Side-chain swaps in a minibinder against a streptococcal glutamine amidotransferase

The target is a class I glutamine amidotransferase from Streptococcus, or possibly one domain of it: MERKKTIESDDYNLVRDEFELALLKEALRQNKPIMAICRGVQLVNVAFGGTLNQEIDGHWQGLPFGTSHSIETVEGSVVAKLFGKESQVNSVHRQSIKDLAPNFRVTAIDPRDQTIEAIESIDEHRIIGLQWHPEFLVNEEDGNLELFEYLLNEL

The starting design is a 69-residue minibinder: MKRKIKLEVHIIKGNKLIILRFDENGEVEVEEREINKEEMFEVMKENKGPFVWESPKGIILISFEEEEQ

In silico complex, binder last:
Amino acid sequence: MERKKTIESDDYNLVRDEFELALLKEALRQNKPIMAICRGVQLVNVAFGGTLNQEIDGHWQGLPFGTSHSIETVEGSVVAKLFGKESQVNSVHRQSIKDLAPNFRVTAIDPRDQTIEAIESIDEHRIIGLQWHPEFLVNEEDGNLELFEYLLNEL
Amino acid sequence: MKRKIKLEVHIIKGNKLIILRFDENGEVEVEEREINKEEMFEVMKENKGPFVWESPKGIILISFEEEEQ
């Protein structure tokens, strides 16, 4: 069986962003908790008034199998509860959060260059954002599987 | 007649995988099938477009940066 899909990069990104923003708006209207992953955390930040670094180095390992750098977590955050004070994560992104929207706080960074790796809302919204791809790491004995269980049970 | 798919979205809701395919005219095709837990994580790793896991508790949105061509 063969899947056929013609994608023009600029057109695909615009349509994708439009869909994801509509999804975000509807989830907020329904007061649903949100977990946003990789480009998703960048989208959420911009949607609430933040900005992005358009091109960064050191965060593109190729395929997201295995880990490429550490994170340091903020005490009291969900990520700290699930991953501890520090952990290893994968990285497949060329953009990153620059100015964080005011309704979020940083909950993890890459200590090498201070790249924001996780955020959580500090207002009435229930939003967690992660810059790495935990879905590729759920078979590691770390917090990645528990992160998905957290959403389904606690968020 | 050829249709160009501009966006494909994979949605997991309950035990179903729902695939939305938006064409160049803004119309959407919907495909649904049943899915088990092992397939859910494989779909999350597709790296082809937005992935949404919708539950009564909340949603997970996974989005990917594209490789340069």

The structures here are computed models, so every effect on binding is a prediction rather than a measurement.

At the site, binder residues 59 to 63 form a strand that pairs through backbone hydrogen bonds with target residues P33 to R39. To one side lies a target helix bearing R16, F19, E20, L23 and A27. To the other are the target's E135 and F136 and a hydrophobic surface around F148 and L152. Each trial modifies the current lead, initially the starting design.

Trial 1 is K45E, at a helix lysine that rests against target E135 and F136. Here's what the swap does to this binder: it lowers predicted affinity, so it is dropped. The glutamate keeps F136 but loses E135, probably because the two acids repel.

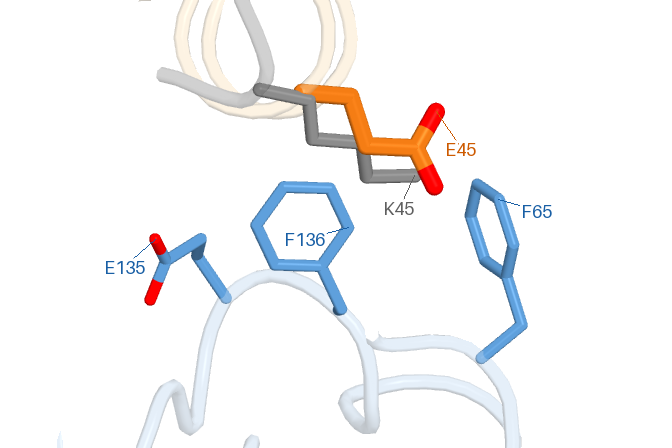
K45E beside target F65, E135 and F136, with the old side chain gray, the new one orange and target residues blue. The close-ups each come from a single predicted structure, whose polar contacts are dashed; some don't hold up in repeat predictions, and the text doesn't count them.

Trial 2 is L61M, in the pairing strand, where leucine contacts target E20 and L23. With methionine present, predicted binding appears unaffected, and leucine stays. Methionine keeps those contacts and the backbone bonds to target M35 and I37, suggesting that a flexible hydrophobe of similar size does the same job.

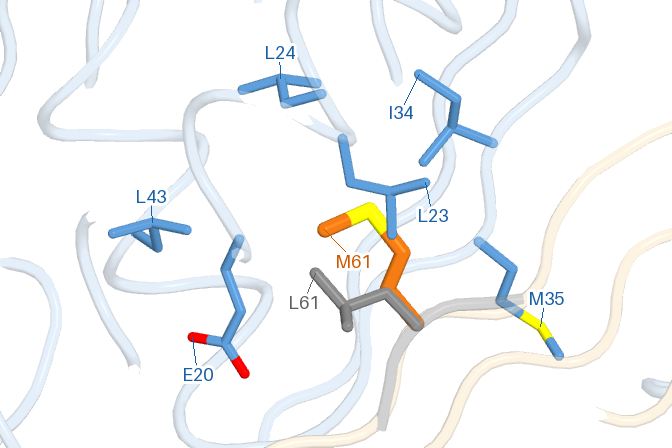
L61M among target E20, L23, L24, I34, M35 and L43.

Trial 3 combines E46R and W53Y. Helix residue E46 has no lasting target contact, while strand residue W53 lies against target L152. Modelled binding holds, and neither swap is adopted. R46 stays free of the target and Y53 still meets L152, so a smaller aromatic ring seems adequate.

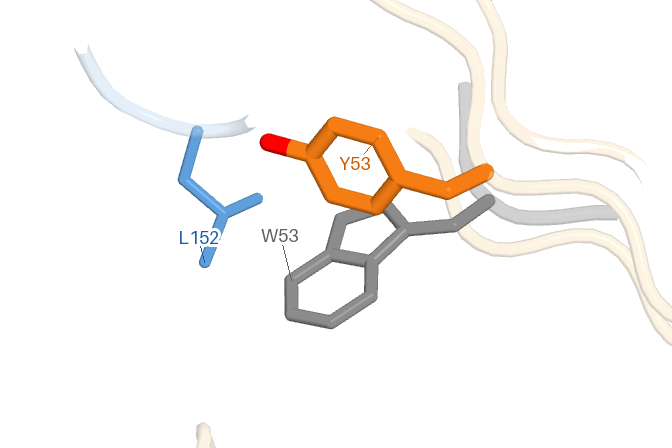
W53Y next to target L152.

Trial 4 pairs E8D with M44K. The binder's E8, in its first strand, grazes target Y12, and its helix residue M44 touches target E135 and F148. Predicted affinity is retained, and the current lead stands. D8 has no steady partner, while K44 shifts to target F136, which binder K45 releases. The methionine's contacts look replaceable, at least in this combination.

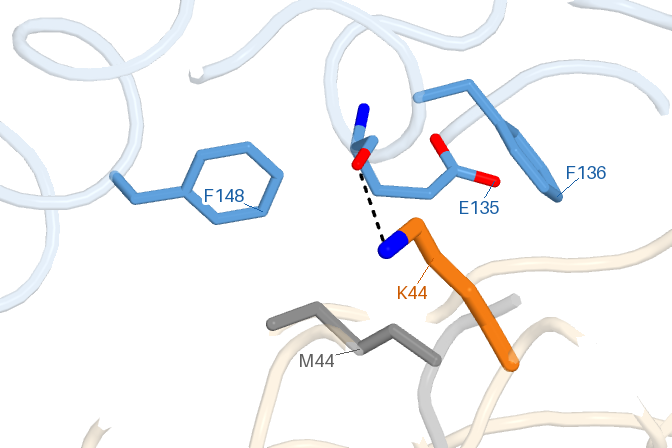
M44K near target E135, F136 and F148.

Trial 5 is F41I, where a ring projects from the binder's helix onto target V138, L145 and F148. This lowers predicted affinity, so phenylalanine stays. Isoleucine makes no steady contact with the target. It is hydrophobic too, but likely lacks the reach to cover this patch.

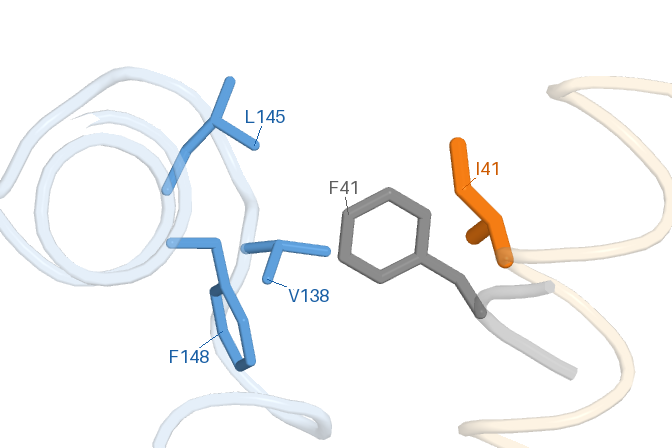
F41I with target V138, L145 and F148.

Trial 6 is I59V, in the pairing strand, where isoleucine nestles against target L23, A27 and I34. With valine present, modelled binding appears greatly diminished, and the swap is rejected. The backbone bonds to target P33 and M35 survive, but the side chain trades its hydrophobic partners for target K32. Strand pairing apparently cannot compensate for the missing methyl group.

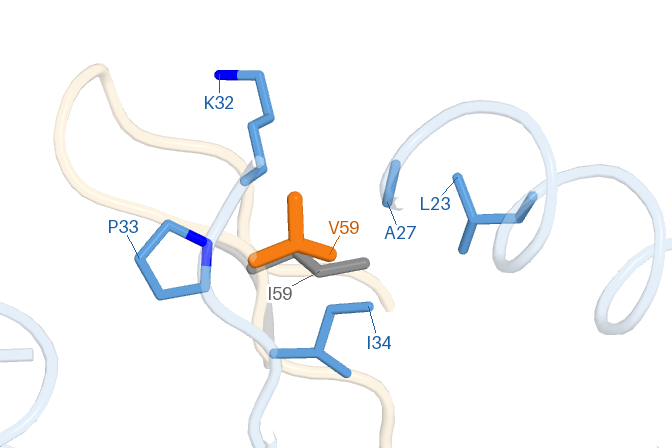
I59V among target L23, A27, K32, P33 and I34.

Trial 7 is E54R, at a strand glutamate that forms a salt bridge with target K32. Predicted binding worsens sharply, and the current lead is kept. The variant cannot be placed reliably on the target, so its contacts are unknown. Putting a positive charge opposite the lysine is a plausible cause.

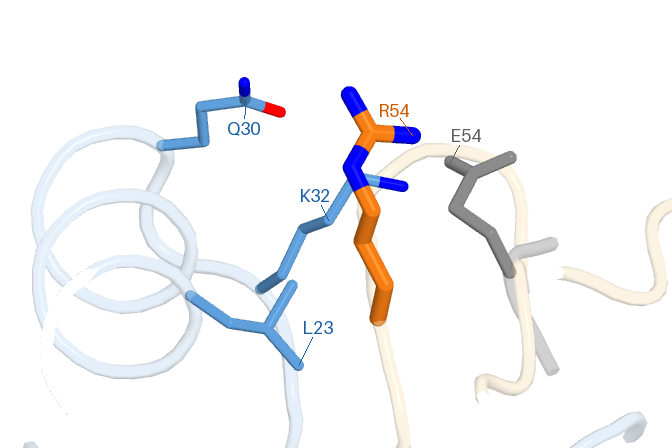
E54R laid onto the earlier design's pose, near target L23, Q30 and K32.

Trial 8 is I60F, on the pairing strand's other face, where isoleucine meets target M35, F148 and L151. Computed affinity is much diminished versus the current lead, so isoleucine remains. No trustworthy binding arrangement emerges. The rigid ring may be too bulky to fit while the strands stay paired.

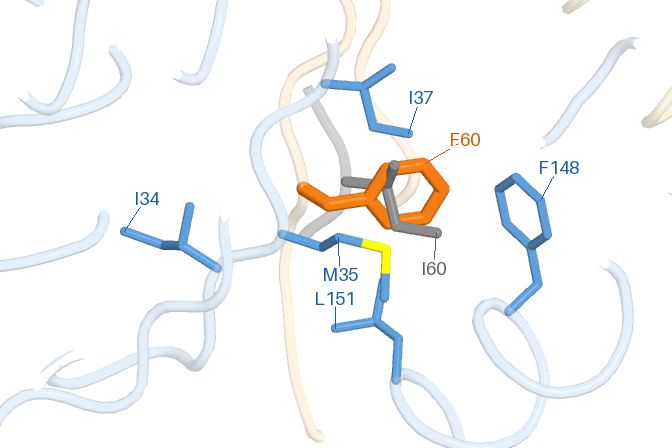
I60F with target I34, M35, I37, F148 and L151.

Trial 9 is I62D, at a pairing-strand residue touching target I37 and E135. The swap raises predicted affinity, and this variant becomes the current lead. Aspartate keeps the I37 contact but sits close to the like-charged E135. Elsewhere, binder S55, K57 and I60 gain contacts with target L152, N153 and I37, respectively, while others lapse, including binder L61 with target E20. These contacts don't clearly explain the gain.

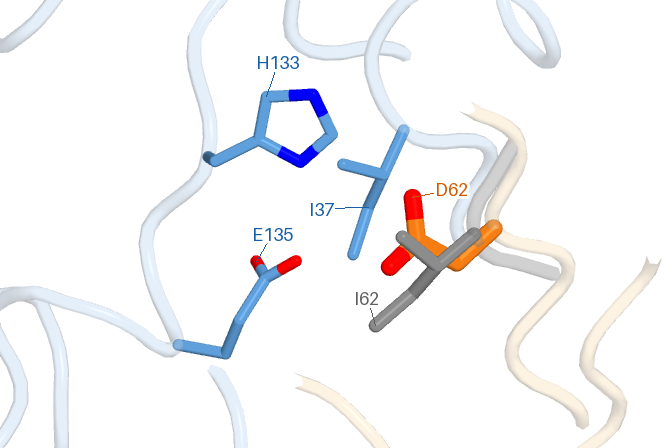
I62D beside target I37, H133 and E135.

Trial 10 is F22L, in the binder's second strand, where the ring leans on target F19. With leucine present, predicted binding appears unaffected, and the swap is not kept. Leucine only brushes target V15, so the aromatic pairing probably contributes little, though a new hydrogen bond from binder E66 to target Y12 could offset its loss.

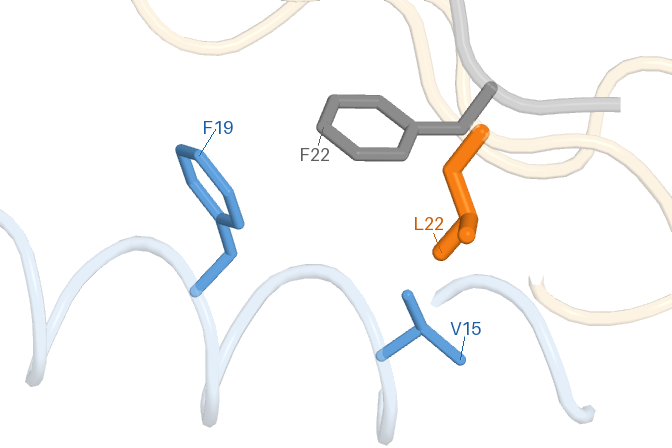
F22L near target V15 and F19.

Trial 11 combines E54D and S63D. In the current lead, E54 hydrogen-bonds to target Q30 and forms a salt bridge with K32. S63, ending the pairing strand, hydrogen-bonds to target R16 and E20 and lies against R39. Modelled binding improves, and both swaps join the current lead. D54 loses Q30 but keeps the K32 bridge. D63 forms salt bridges with target R16 and R39 and adds backbone pairing with I37. Attraction to the arginines plausibly outweighs repulsion from nearby E20, but neither swap is tested alone, so the credit belongs to the pair.

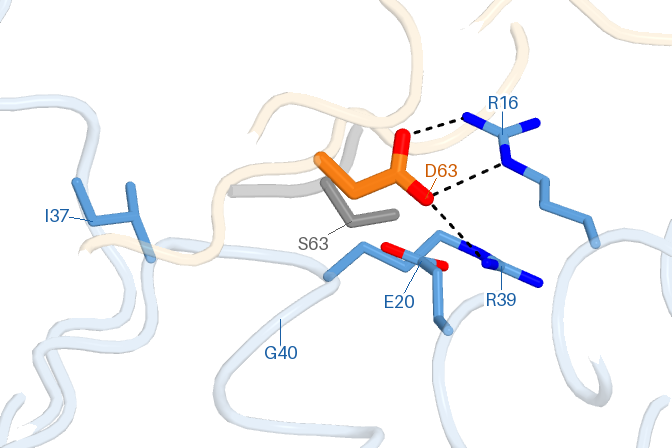
S63D among target R16, E20, I37, R39 and G40.

Trial 12 pairs N47A with G58A. Helix residue N47 has no steady target partner, and G58, opening the pairing strand, skims target K32, P33, L151 and L152. Predicted affinity is retained, and neither swap carries forward. A47 remains unengaged, while A58 settles against P33 and L151. There seems to be room for a methyl group, with little reward.

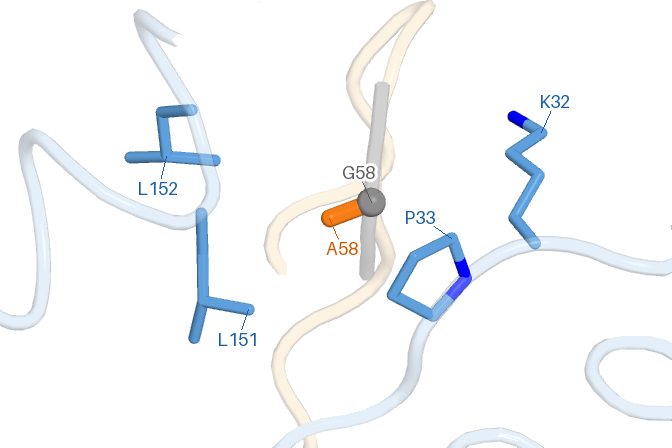
G58A with target K32, P33, L151 and L152.

Trial 13 is I59T. The isoleucine now contacts target A27 and K32, and its backbone pairs with P33 and M35. This swap lowers predicted affinity steeply and is discarded. The binder sits differently, with threonine hydrogen-bonding to target R39. Threonine and valine are both shorter than isoleucine, suggesting that this position needs the full hydrophobic side chain.

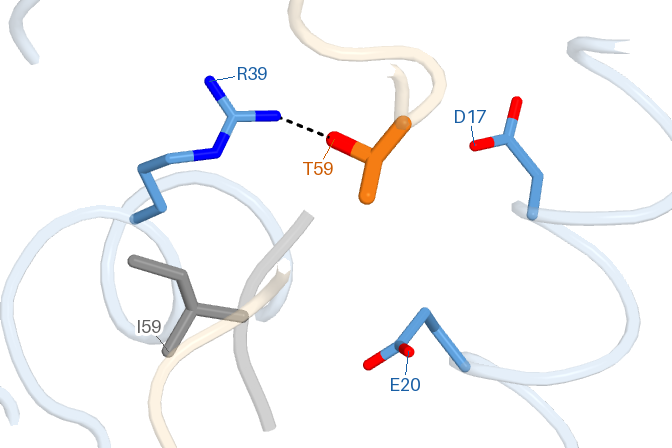
I59T with the old binder laid onto the new pose, near target D17, E20 and R39.

Trial 14 combines G49V and L61Y. Loop residue G49 lightly touches target R16, while L61 now rests on target L24 and I34. With both swaps present, computed binding appears much weaker, and neither is kept. V49 has no lasting contact. Y61 hydrogen-bonds to target E20 and contacts L23, G40 and L43, while binder P50 loses target R16 and E20. Either the bulky tyrosine or the loss of glycine's flexibility could be displacing that loop.

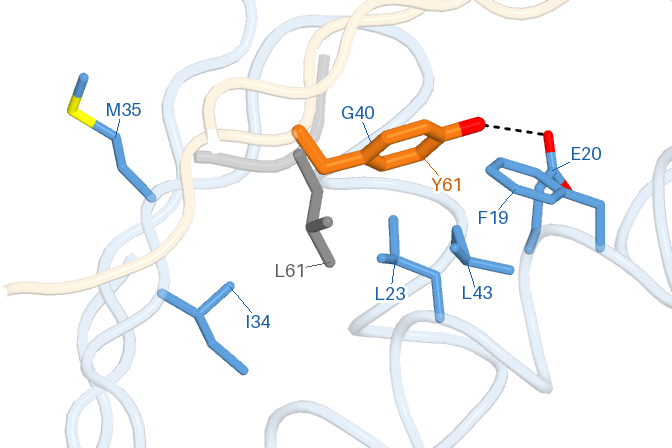
L61Y among target F19, E20, L23, I34, M35, G40 and L43.

Trial 15 is P50Q, at the loop proline lying against target R16 and E20. Predicted binding worsens greatly, so proline stays. Glutamine finds no steady partner, and binder V52 also loses target L23. Proline's rigid ring likely shapes the loop and positions the following strand.

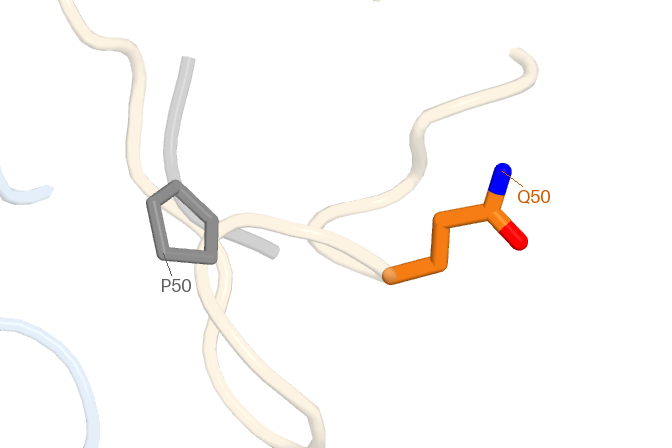
P50Q with the old binder laid onto the new pose and no target residue close enough to be drawn.

Trial 16 is D62P, where aspartate touches target I37 near E135. Modelled affinity falls far below that of the current lead, so aspartate remains. Proline hardly reaches I37, and binder F41 and W53 both lose target L155. Proline restricts the backbone and lacks an amide hydrogen, so it may distort the pairing strand.

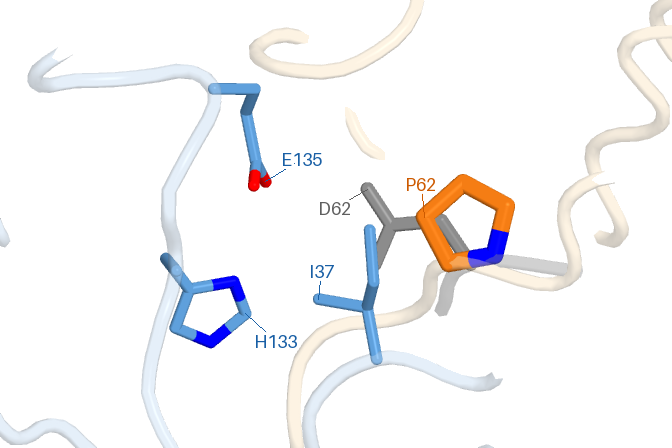
D62P beside target I37, H133 and E135.

Trial 17 pairs N25D with K45R. Loop residue N25 has no steady target contact, and K45 lies against target E135 and F136. The swaps leave predicted affinity about unchanged and are not adopted. D25 stays unengaged, while R45 keeps both contacts and adds a hydrogen bond to the E135 backbone. Taken with K45E, this suggests that either positive residue suits the spot better than an acid.

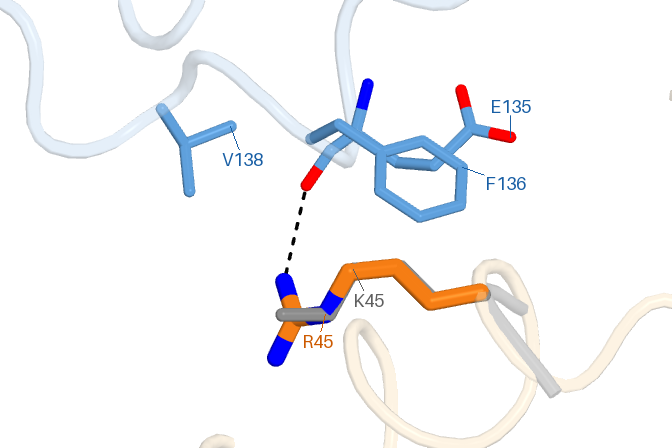
K45R near target E135, F136 and V138.

The best design overall comes from trial 11, carries E54D, I62D and S63D, and is predicted to bind far better than the start: MKRKIKLEVHIIKGNKLIILRFDENGEVEVEEREINKEEMFEVMKENKGPFVWDSPKGIILDDFEEEEQ

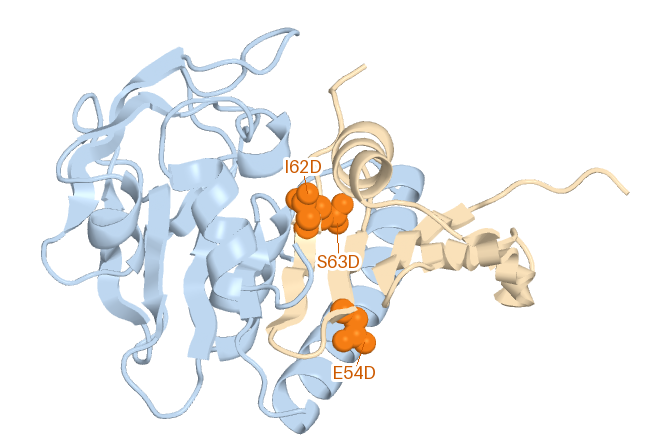
The final complex, with the target pale blue, the binder pale orange and the side chains changed by E54D, I62D and S63D as orange spheres.

For this target, the predictions favor a regular binder strand paired along target P33 to R39, with closely fitted hydrophobic side chains: isoleucine at 59 and 60, and leucine or methionine at 61. Around that strand they favor binder F41 reaching the patch at target F148, and binder P50 against the target helix. The preferred charges are an acid at 54 facing target K32, lysine or arginine at 45 beside target E135, and aspartate at 63 between target R16 and R39, the last tested only together with D54. Aspartate is also favored at 62, for unclear reasons.

Binder positions 22, 44, 53 and 58 tolerate the swaps tried without a predicted gain. The models argue against shortening 41 or 59, putting phenylalanine at 60, combining V49 with Y61, reversing the charge at 45 or 54, replacing the loop proline with glutamine, or introducing proline at 62 in the pairing strand.